# Tuning an antibody against a tetratricopeptide repeat protein

The target is a bacterial tetratricopeptide repeat protein, possibly one domain of a longer chain. The site is a mostly helical surface, with a run of acidic side chains followed by a more basic stretch.

Target sequence: MIKTDPENALFHYMLGLEYLKAEHSGKAVEPLRESIRIKPDYSAAYRELGKALEKEEQTSEAIEIYEKGIDVAEEQGDLQTAKEMRVFVKRLHKK

The binder is an antibody Fv, with VH and VL each numbered sequentially along the chain.

Starting design: VH: EVQLVQSGPELKKPGASVKVSCKASGYIYKYFRVNWVRQAPGQGLEWMGWIRTYRGKPTYADDFKGRFVFSLDTSVSTAYLQISSLKAEDTAVYYCERLIVYSNWGQGTLVTVSS VL: DIQVTQSPSSLSASVGDRVTITCITSTDLNFEINWYQQKPGKVPKLLISGDDDLEPGVPSRFSGSGSGTDFTLTISSLQPEDVATYYCLQLGVGSSTFGQGTKVEIK

The predicted pose of the binder on its target:
């Protein structure tokens, strides 16, 4: 078991969040992808990546990421995060 | 809109195998999850388990670990349920349900196991 | 697996009556209950997801509620088209379980 993977994923996740808070959604995309690459079961990272992609008007990819995130969140027992992402997908289908 | 079309009814003898298909069509996302649900004649719904395209591992309810196998062929957007060593008590309608954001049901596949 | 006890197994009520169906789960680690409707000869239909989220096209007379291990589907004013069997599904981590169903009839 590799000890450093969860810590690396959290660092990239937090960096992505800081970019989103600063309204730099384009810059948030790569850290959030890296967080997911390191920790594929990190359900919150899918939610935030989807948000970043939405703000970048990459709606099709945002939906794909949210749907992956719903699966991951449900597998992890993080049902609230899954529910949030379902709401986001339903909203995007109405546009 | 996603539409799920299942393969037709099957009449099998005890000991045989069957493979039920569930093809998704219409507006299709690249990634989806399929639940399998059984309903024996006159009985309620039984959740059998699910399989998904992302990280592709099936999950089975306890009563369905063993003779029941879920698989996917993403090139044709089709999920499969294979039942081996069929028993009379496997006689049922088998449904697929796609539920990730919206719920879409296949029409059901009647499998009859009779001597 | 999780055990789910649904009650009543059947009921008969008049048009306009308030109908209540309950599910009691064996654990309180999962708060998510889906409710399904199955009309005779038809495929099941999801009515309510995530305990209380009404699915598109479902009439507002349907509502879901509950906490802990006790969950309820309510039809505030029963209509003739609501004749069906209703099922709860408890969504657990790694496993899900249907209740045994409640048959609703008009008397």

All structures and binding outcomes here are computational predictions, not measurements. Binder residues are marked VH or VL, and unmarked residues belong to the target.

## The light-chain rim and scattered contacts

What does VL Phe31His do at a CDR-L1 position with no stable hold on the target? The calculation favors it, and it is carried forward. The histidine only grazes Leu79, so the contacts offer little explanation.

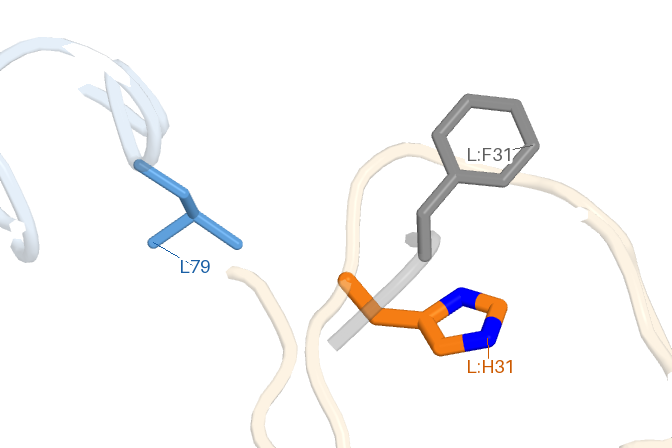
VL Phe31His beside Leu79, with the old side chain gray, the new one orange and target residues blue. In every panel, a dashed line is a polar contact in that particular model; some don't hold up in repeat predictions, and the text doesn't count them.

What happens when VH Tyr29Lys, VH Arg55Val, VH Ile100Met and VL Gly50Pro arrive together? VH Tyr29 lies against Ile63, Glu67 and His93, VH Arg55 pairs with Glu75, VH Ile100 touches Glu67 and Ile70, and the VL Gly50 backbone hydrogen-bonds to Lys83. The set scores below the best design so far and is dropped. No reliable pose emerges, and no single swap can be blamed.

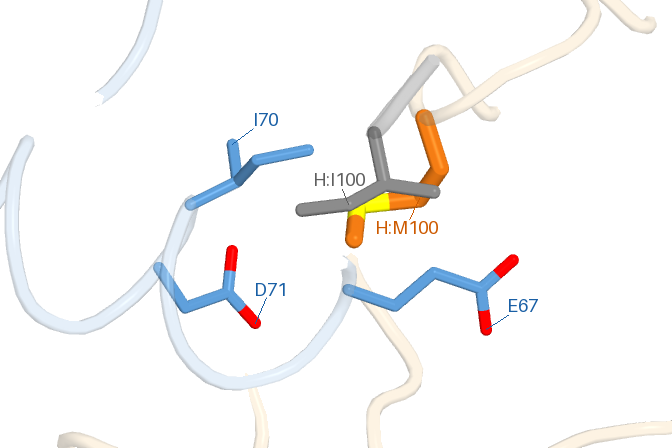
VH Ile100Met with Glu67, Ile70 and Asp71.

How does VL Asp53Asn fare, given that this CDR-L2 aspartate has no consistent partner? It is predicted to bind worse and is discarded. The asparagine brushes Lys83, and VL Ser49 gains a hydrogen bond to Lys90, while VL Glu32 loses Leu79. Removing a negative charge near two lysines may weaken the attraction to this basic stretch.

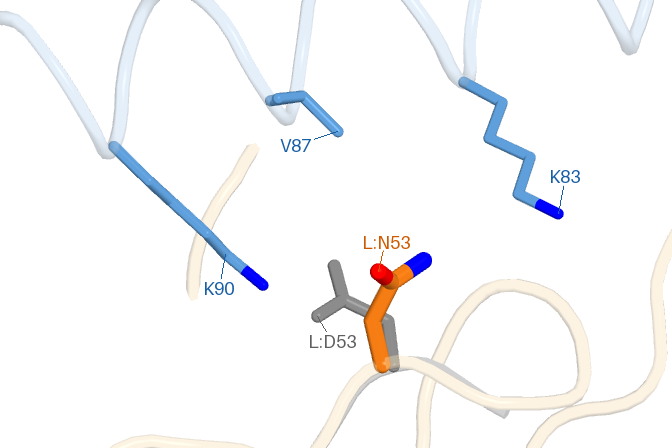
VL Asp53Asn with Lys83, Val87 and Lys90.

## CDR-H2 and the acidic helix

What comes of VH Tyr54Arg, where the tyrosine rests against Lys68 and Val72? It scores above the best design so far and is kept. Arginine preserves both contacts and adds salt bridges to Asp71 and Glu75, while VH Lys30 picks up Glu64. The likely advantage is a side chain long enough to cover the same surface, with a positive tip that reaches two acids.

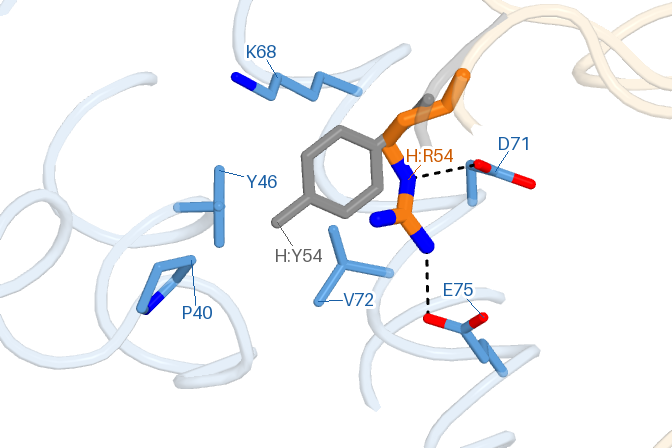
VH Tyr54Arg with Lys68, Asp71, Val72 and Glu75 among the surrounding residues.

And VH Arg54Asn, at this position touching Lys68, Asp71, Val72 and Glu75? The calculation disfavors it, so arginine stays. Asparagine makes no lasting contact, probably because it lacks both the reach and the charge.

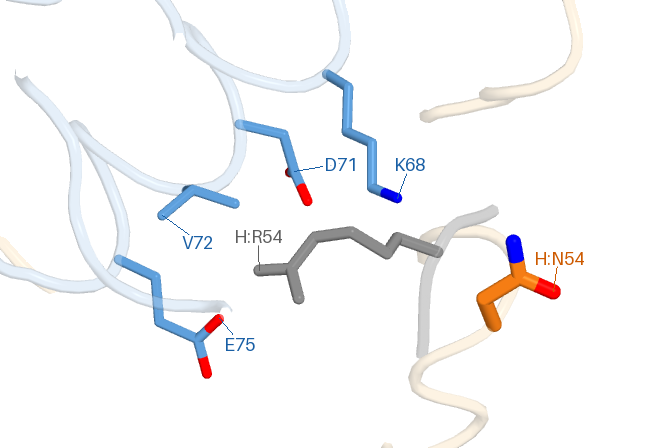
VH Arg54Asn with Lys68, Asp71, Val72 and Glu75.

What about combining VH Arg33Tyr, VH Arg54His, VH Ile100Tyr and VL Gly50Gln? The arginines form salt bridges to Asp71, Glu74 and Glu75 between them, the isoleucine meets Ile70 and Asp71, and the glycine backbone binds Lys83. The variant scores far below the best design so far and is rejected. Its placement on the target is uncertain. Losing two positive charges opposite the acids is a plausible cause, though the four swaps cannot be separated.

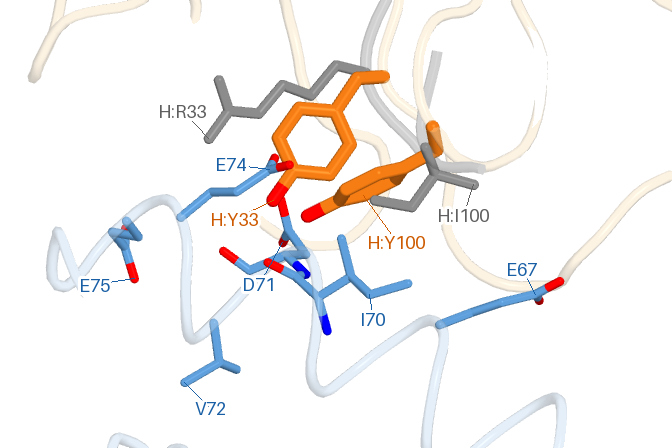
VH Ile100Tyr and VH Arg33Tyr, laid onto the earlier design's pose, with Glu67, Ile70, Asp71, Glu74 and Glu75.

Where does VH Arg55Thr lead, replacing a salt bridge to Glu75? It is predicted to bind better and joins the design. Threonine only skims Glu75, but VH Arg52 gains a hydrogen bond to the Asp71 backbone, VH Ile100 meets Glu67, and VL Val93 reaches Gly77. With VH Arg54 already serving Glu75, a third arginine in this loop may have crowded its neighbors.

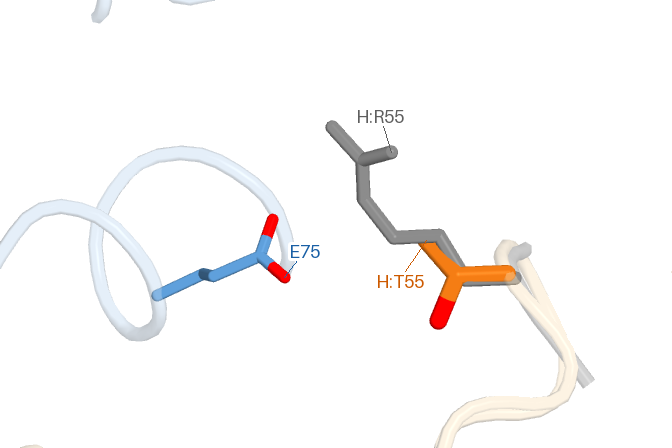
VH Arg55Thr beside Glu75.

## Around Gly77 and back along the helix

Does VL Val93Lys alter things where the CDR-L3 valine sits against Gly77? The score is about level, and valine remains. Lysine touches Gln76 as well as Gly77 but forms no salt bridge, and VL Glu32 loses Leu79. The changes may simply cancel.

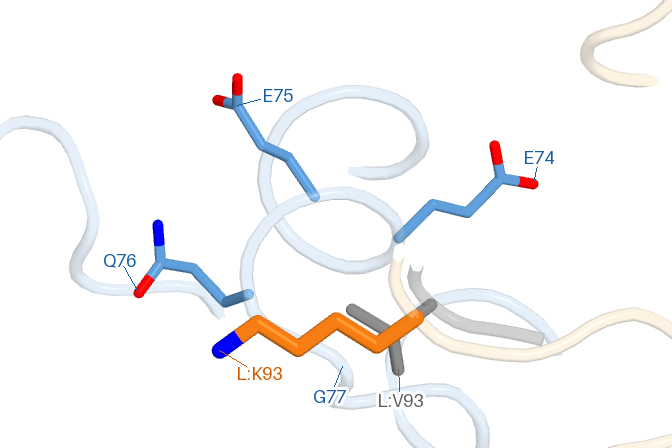
VL Val93Lys with Glu74, Glu75, Gln76 and Gly77.

What follows from VH Arg52Asn? This arginine holds Asp71 by both a salt bridge and a backbone hydrogen bond, and leans on Glu75. The swap is strongly disfavored by the calculation and is dropped. Asparagine still hydrogen-bonds to Asp71 and Glu75, which suggests that neutral hydrogen bonds are a poor substitute for a positive charge here.

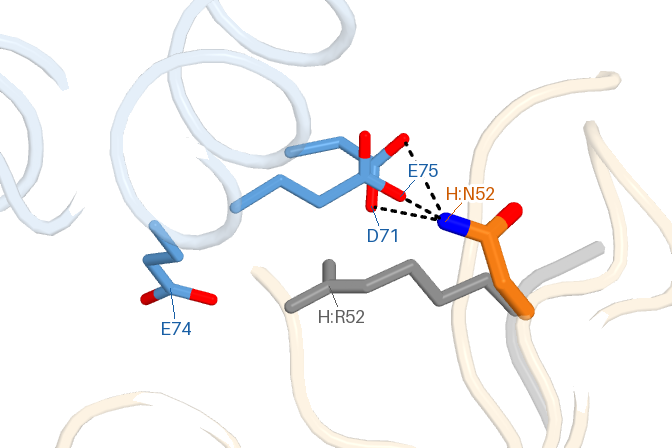
VH Arg52Asn with Asp71, Glu74 and Glu75.

How does VH Tyr29Ser do in CDR-H1, where the tyrosine no longer keeps any regular contact? It scores above the best design so far and is adopted. Serine hydrogen-bonds to Glu67, so a small hydroxyl group seems more useful here than a large, idle ring.

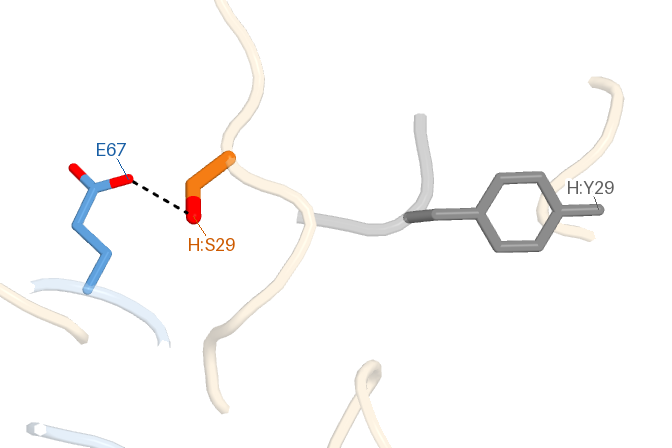
VH Tyr29Ser beside Glu67, with the old binder laid onto the new pose.

What if VL Val93Ser replaces the valine resting on Gly77? Predicted binding is essentially unchanged, and the swap is left out. Serine lightly touches Glu74, Glu75 and Gly77, while VL Asn30 and VL Glu32 lose Leu79. This position appears tolerant.

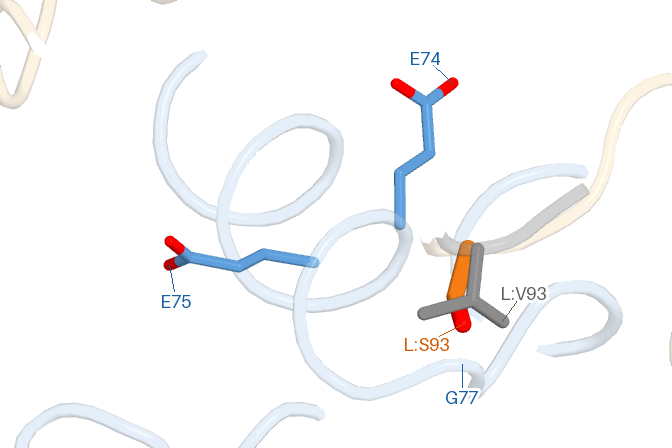
VL Val93Ser with Glu74, Glu75 and Gly77.

## Both charged patches and Leu79

What is the joint effect of VH Tyr31Ile, VH Arg54Pro, VL Asp52Arg and VL Asp53Ser? The tyrosine covers Glu64, Glu67 and Lys68, the arginine bridges Asp71 and Glu75, and the aspartates now pair with Lys83 and Lys90, respectively. The variant is predicted to bind far worse and is discarded.

The pose moves, and all of those salt bridges vanish. VH Ile31 keeps only Lys68, VH Pro54 grazes Asp71, VL Arg52 finds no partner, and VL Ser53 hydrogen-bonds to Lys90. Poorer charge matching on both patches probably contributes, but no swap is isolated.

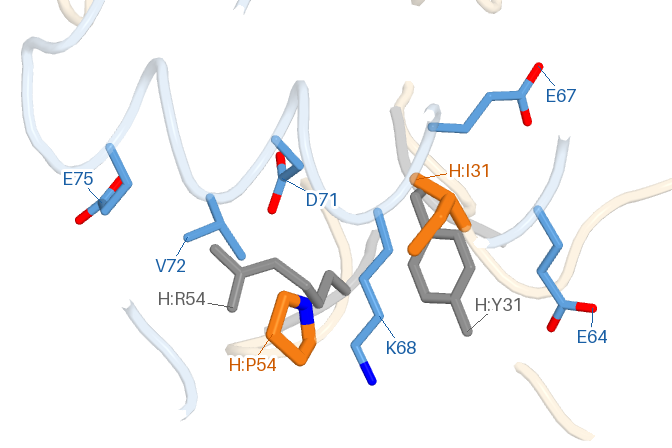
VH Tyr31Ile and VH Arg54Pro with Glu64, Glu67, Lys68, Asp71, Val72 and Glu75.

What does VL Leu91Phe bring where the leucine just reaches Leu79? It scores about the same, so leucine stays. The ring settles against Glu74 and Leu79, and VH Arg52 gains a salt bridge to Glu74. VL Asn30 loses Leu79, perhaps offsetting those gains.

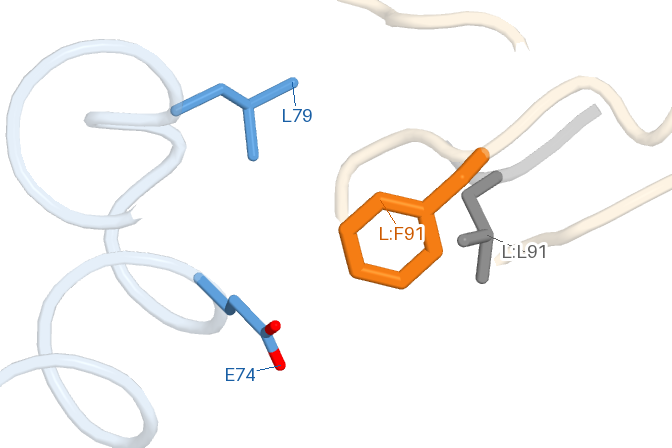
VL Leu91Phe with Glu74 and Leu79.

How do VH Tyr31Phe, VH Arg33Trp, VH Arg54Ser and VL Glu32His work as a group? The tyrosine spans Glu64, Glu67 and Lys68, VH Arg33 pairs with Glu74, VH Arg54 with Asp71 and Glu75, and the glutamate touches Leu79 and pairs with Arg86. The calculation heavily disfavors the group, and it is dropped.

The binder sits differently, with VH Phe31 against Lys68 and Asp71 and VL His32 making only glancing contacts. VH Trp33 and VH Ser54 both hydrogen-bond to Asp71, but this apparently cannot replace the lost salt bridges. The blame cannot be divided among the swaps.

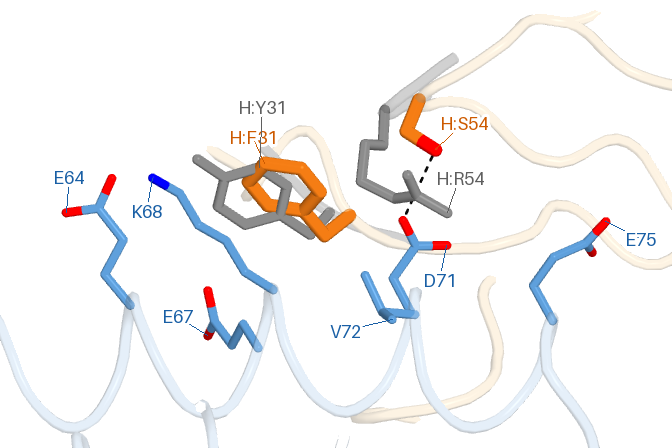
VH Tyr31Phe and VH Arg54Ser with Glu64, Glu67, Lys68, Asp71, Val72 and Glu75.

## CDR-H1 and the CDR3 loops

Does VH Phe32Tyr matter where the phenylalanine makes only faint contact with Asp71? The score hardly moves, and phenylalanine is retained. Tyrosine's contact is just as faint, so the added hydroxyl seems to find no partner.

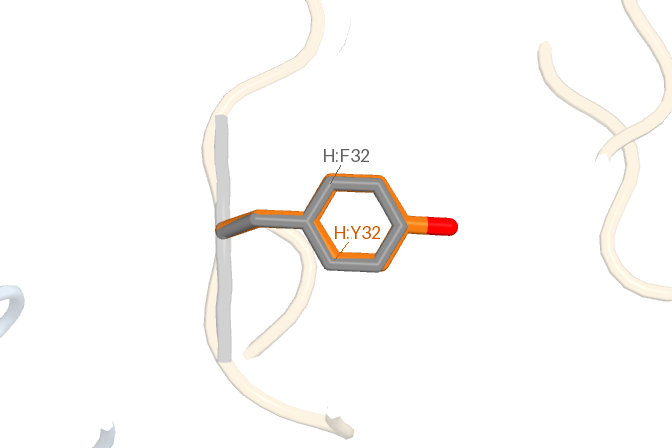
VH Phe32Tyr, with no target residue close enough to draw.

What do VH Leu99Ile, VL Leu91Phe, VL Gly92Ser and VL Val93Ser do together? VH Leu99 and VL Gly92 have no regular target contact, VL Leu91 brushes Leu79, and VL Val93 rests on Gly77. The combination is favored by the calculation, and all four are carried forward.

VL Phe91 lies against Glu74 and Leu79, VL Ser93 skims Glu74, Glu75 and Gly77, VH Arg52 gains Glu74, and VH Ile100 gains Asp71. VH Ile99 and VL Ser92 remain off the target. Since the swaps at VL 91 and 93 were each neutral alone, the benefit may come from the other two or from the set shaping the loops together.

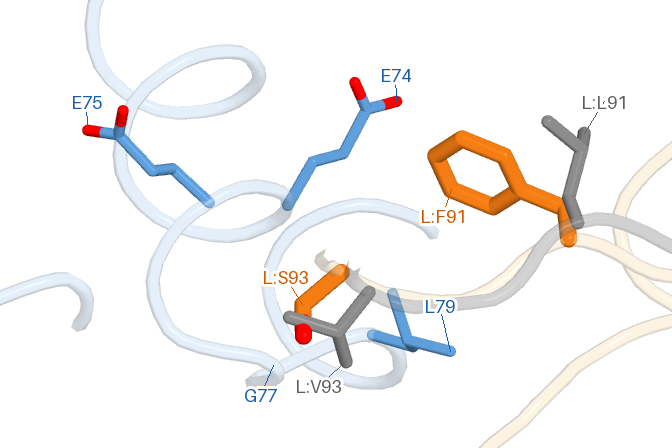
VL Val93Ser and VL Leu91Phe with Glu74, Glu75, Gly77 and Leu79.

What about VH Ile28Thr, at a position that does not engage the target? It scores on a par with the best design so far and is not kept. Threonine does not engage it either, which probably explains the indifference.

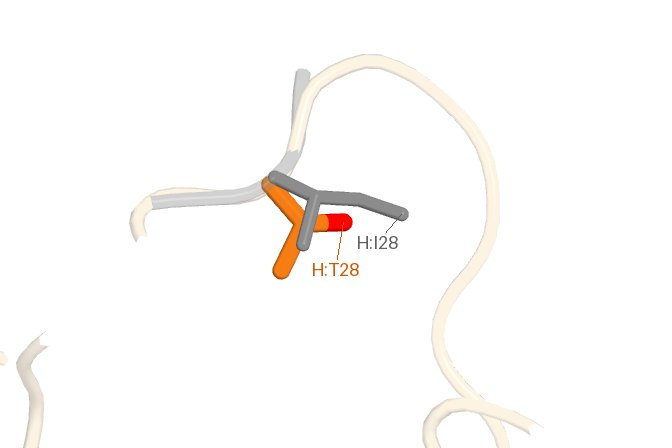
VH Ile28Thr, with no target residue near enough to show.

## What this target wants

The best design overall carries VH Tyr29Ser, Tyr54Arg, Arg55Thr and Leu99Ile, plus VL Phe31His, Leu91Phe, Gly92Ser and Val93Ser. It is predicted to bind far better than the start, with a confidently modelled interface.

Final design: VH: EVQLVQSGPELKKPGASVKVSCKASGYISKYFRVNWVRQAPGQGLEWMGWIRTRTGKPTYADDFKGRFVFSLDTSVSTAYLQISSLKAEDTAVYYCERIIVYSNWGQGTLVTVSS VL: DIQVTQSPSSLSASVGDRVTITCITSTDLNHEINWYQQKPGKVPKLLISGDDDLEPGVPSRFSGSGSGTDFTLTISSLQPEDVATYYCLQFSSGSSTFGQGTKVEIK

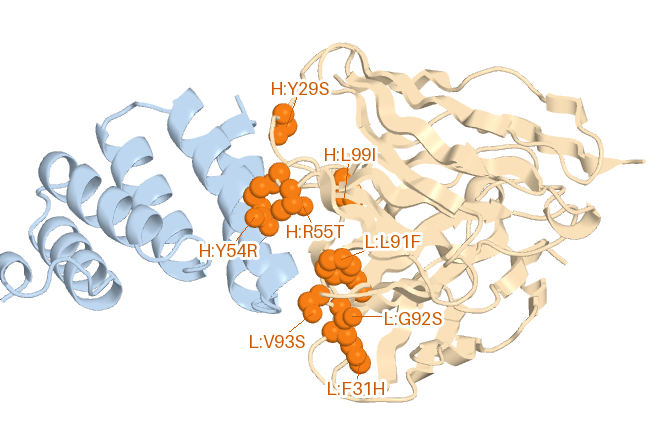
The whole final complex, with the target pale blue, the binder pale orange and side chains that differ from the start as orange spheres.

The predictions favor long, positive side chains facing Asp71, Glu74 and Glu75. Arginines at VH 52 and 54 have the clearest support from single swaps, with VH Arg33 alongside them and VH Lys30 pairing with Glu64. Small hydroxyl-bearing residues suit VH 29 and 55.

Opposite the basic stretch, the favored design is acidic: VL Glu32, Asp52 and Glu55 meet Arg86, Lys83 and Lys90, and aspartate is preferred to asparagine at VL 53. Nonpolar and aromatic side chains fill in between, with VH Tyr31 over Glu67 and Lys68, VH Ile100 on Ile70, VH Val101 on Val89, VH Tyr102 on His93 and VL Phe91 on Leu79. VH 28, VH 32 and VL 93 tolerate the swaps tried.

The predictions argue against short, neutral replacements at VH 52 or 54, and against stripping several charge pairs at once. They also do not reward every salt bridge: once VH Arg54 reaches Glu75, threonine is favored over another arginine next door.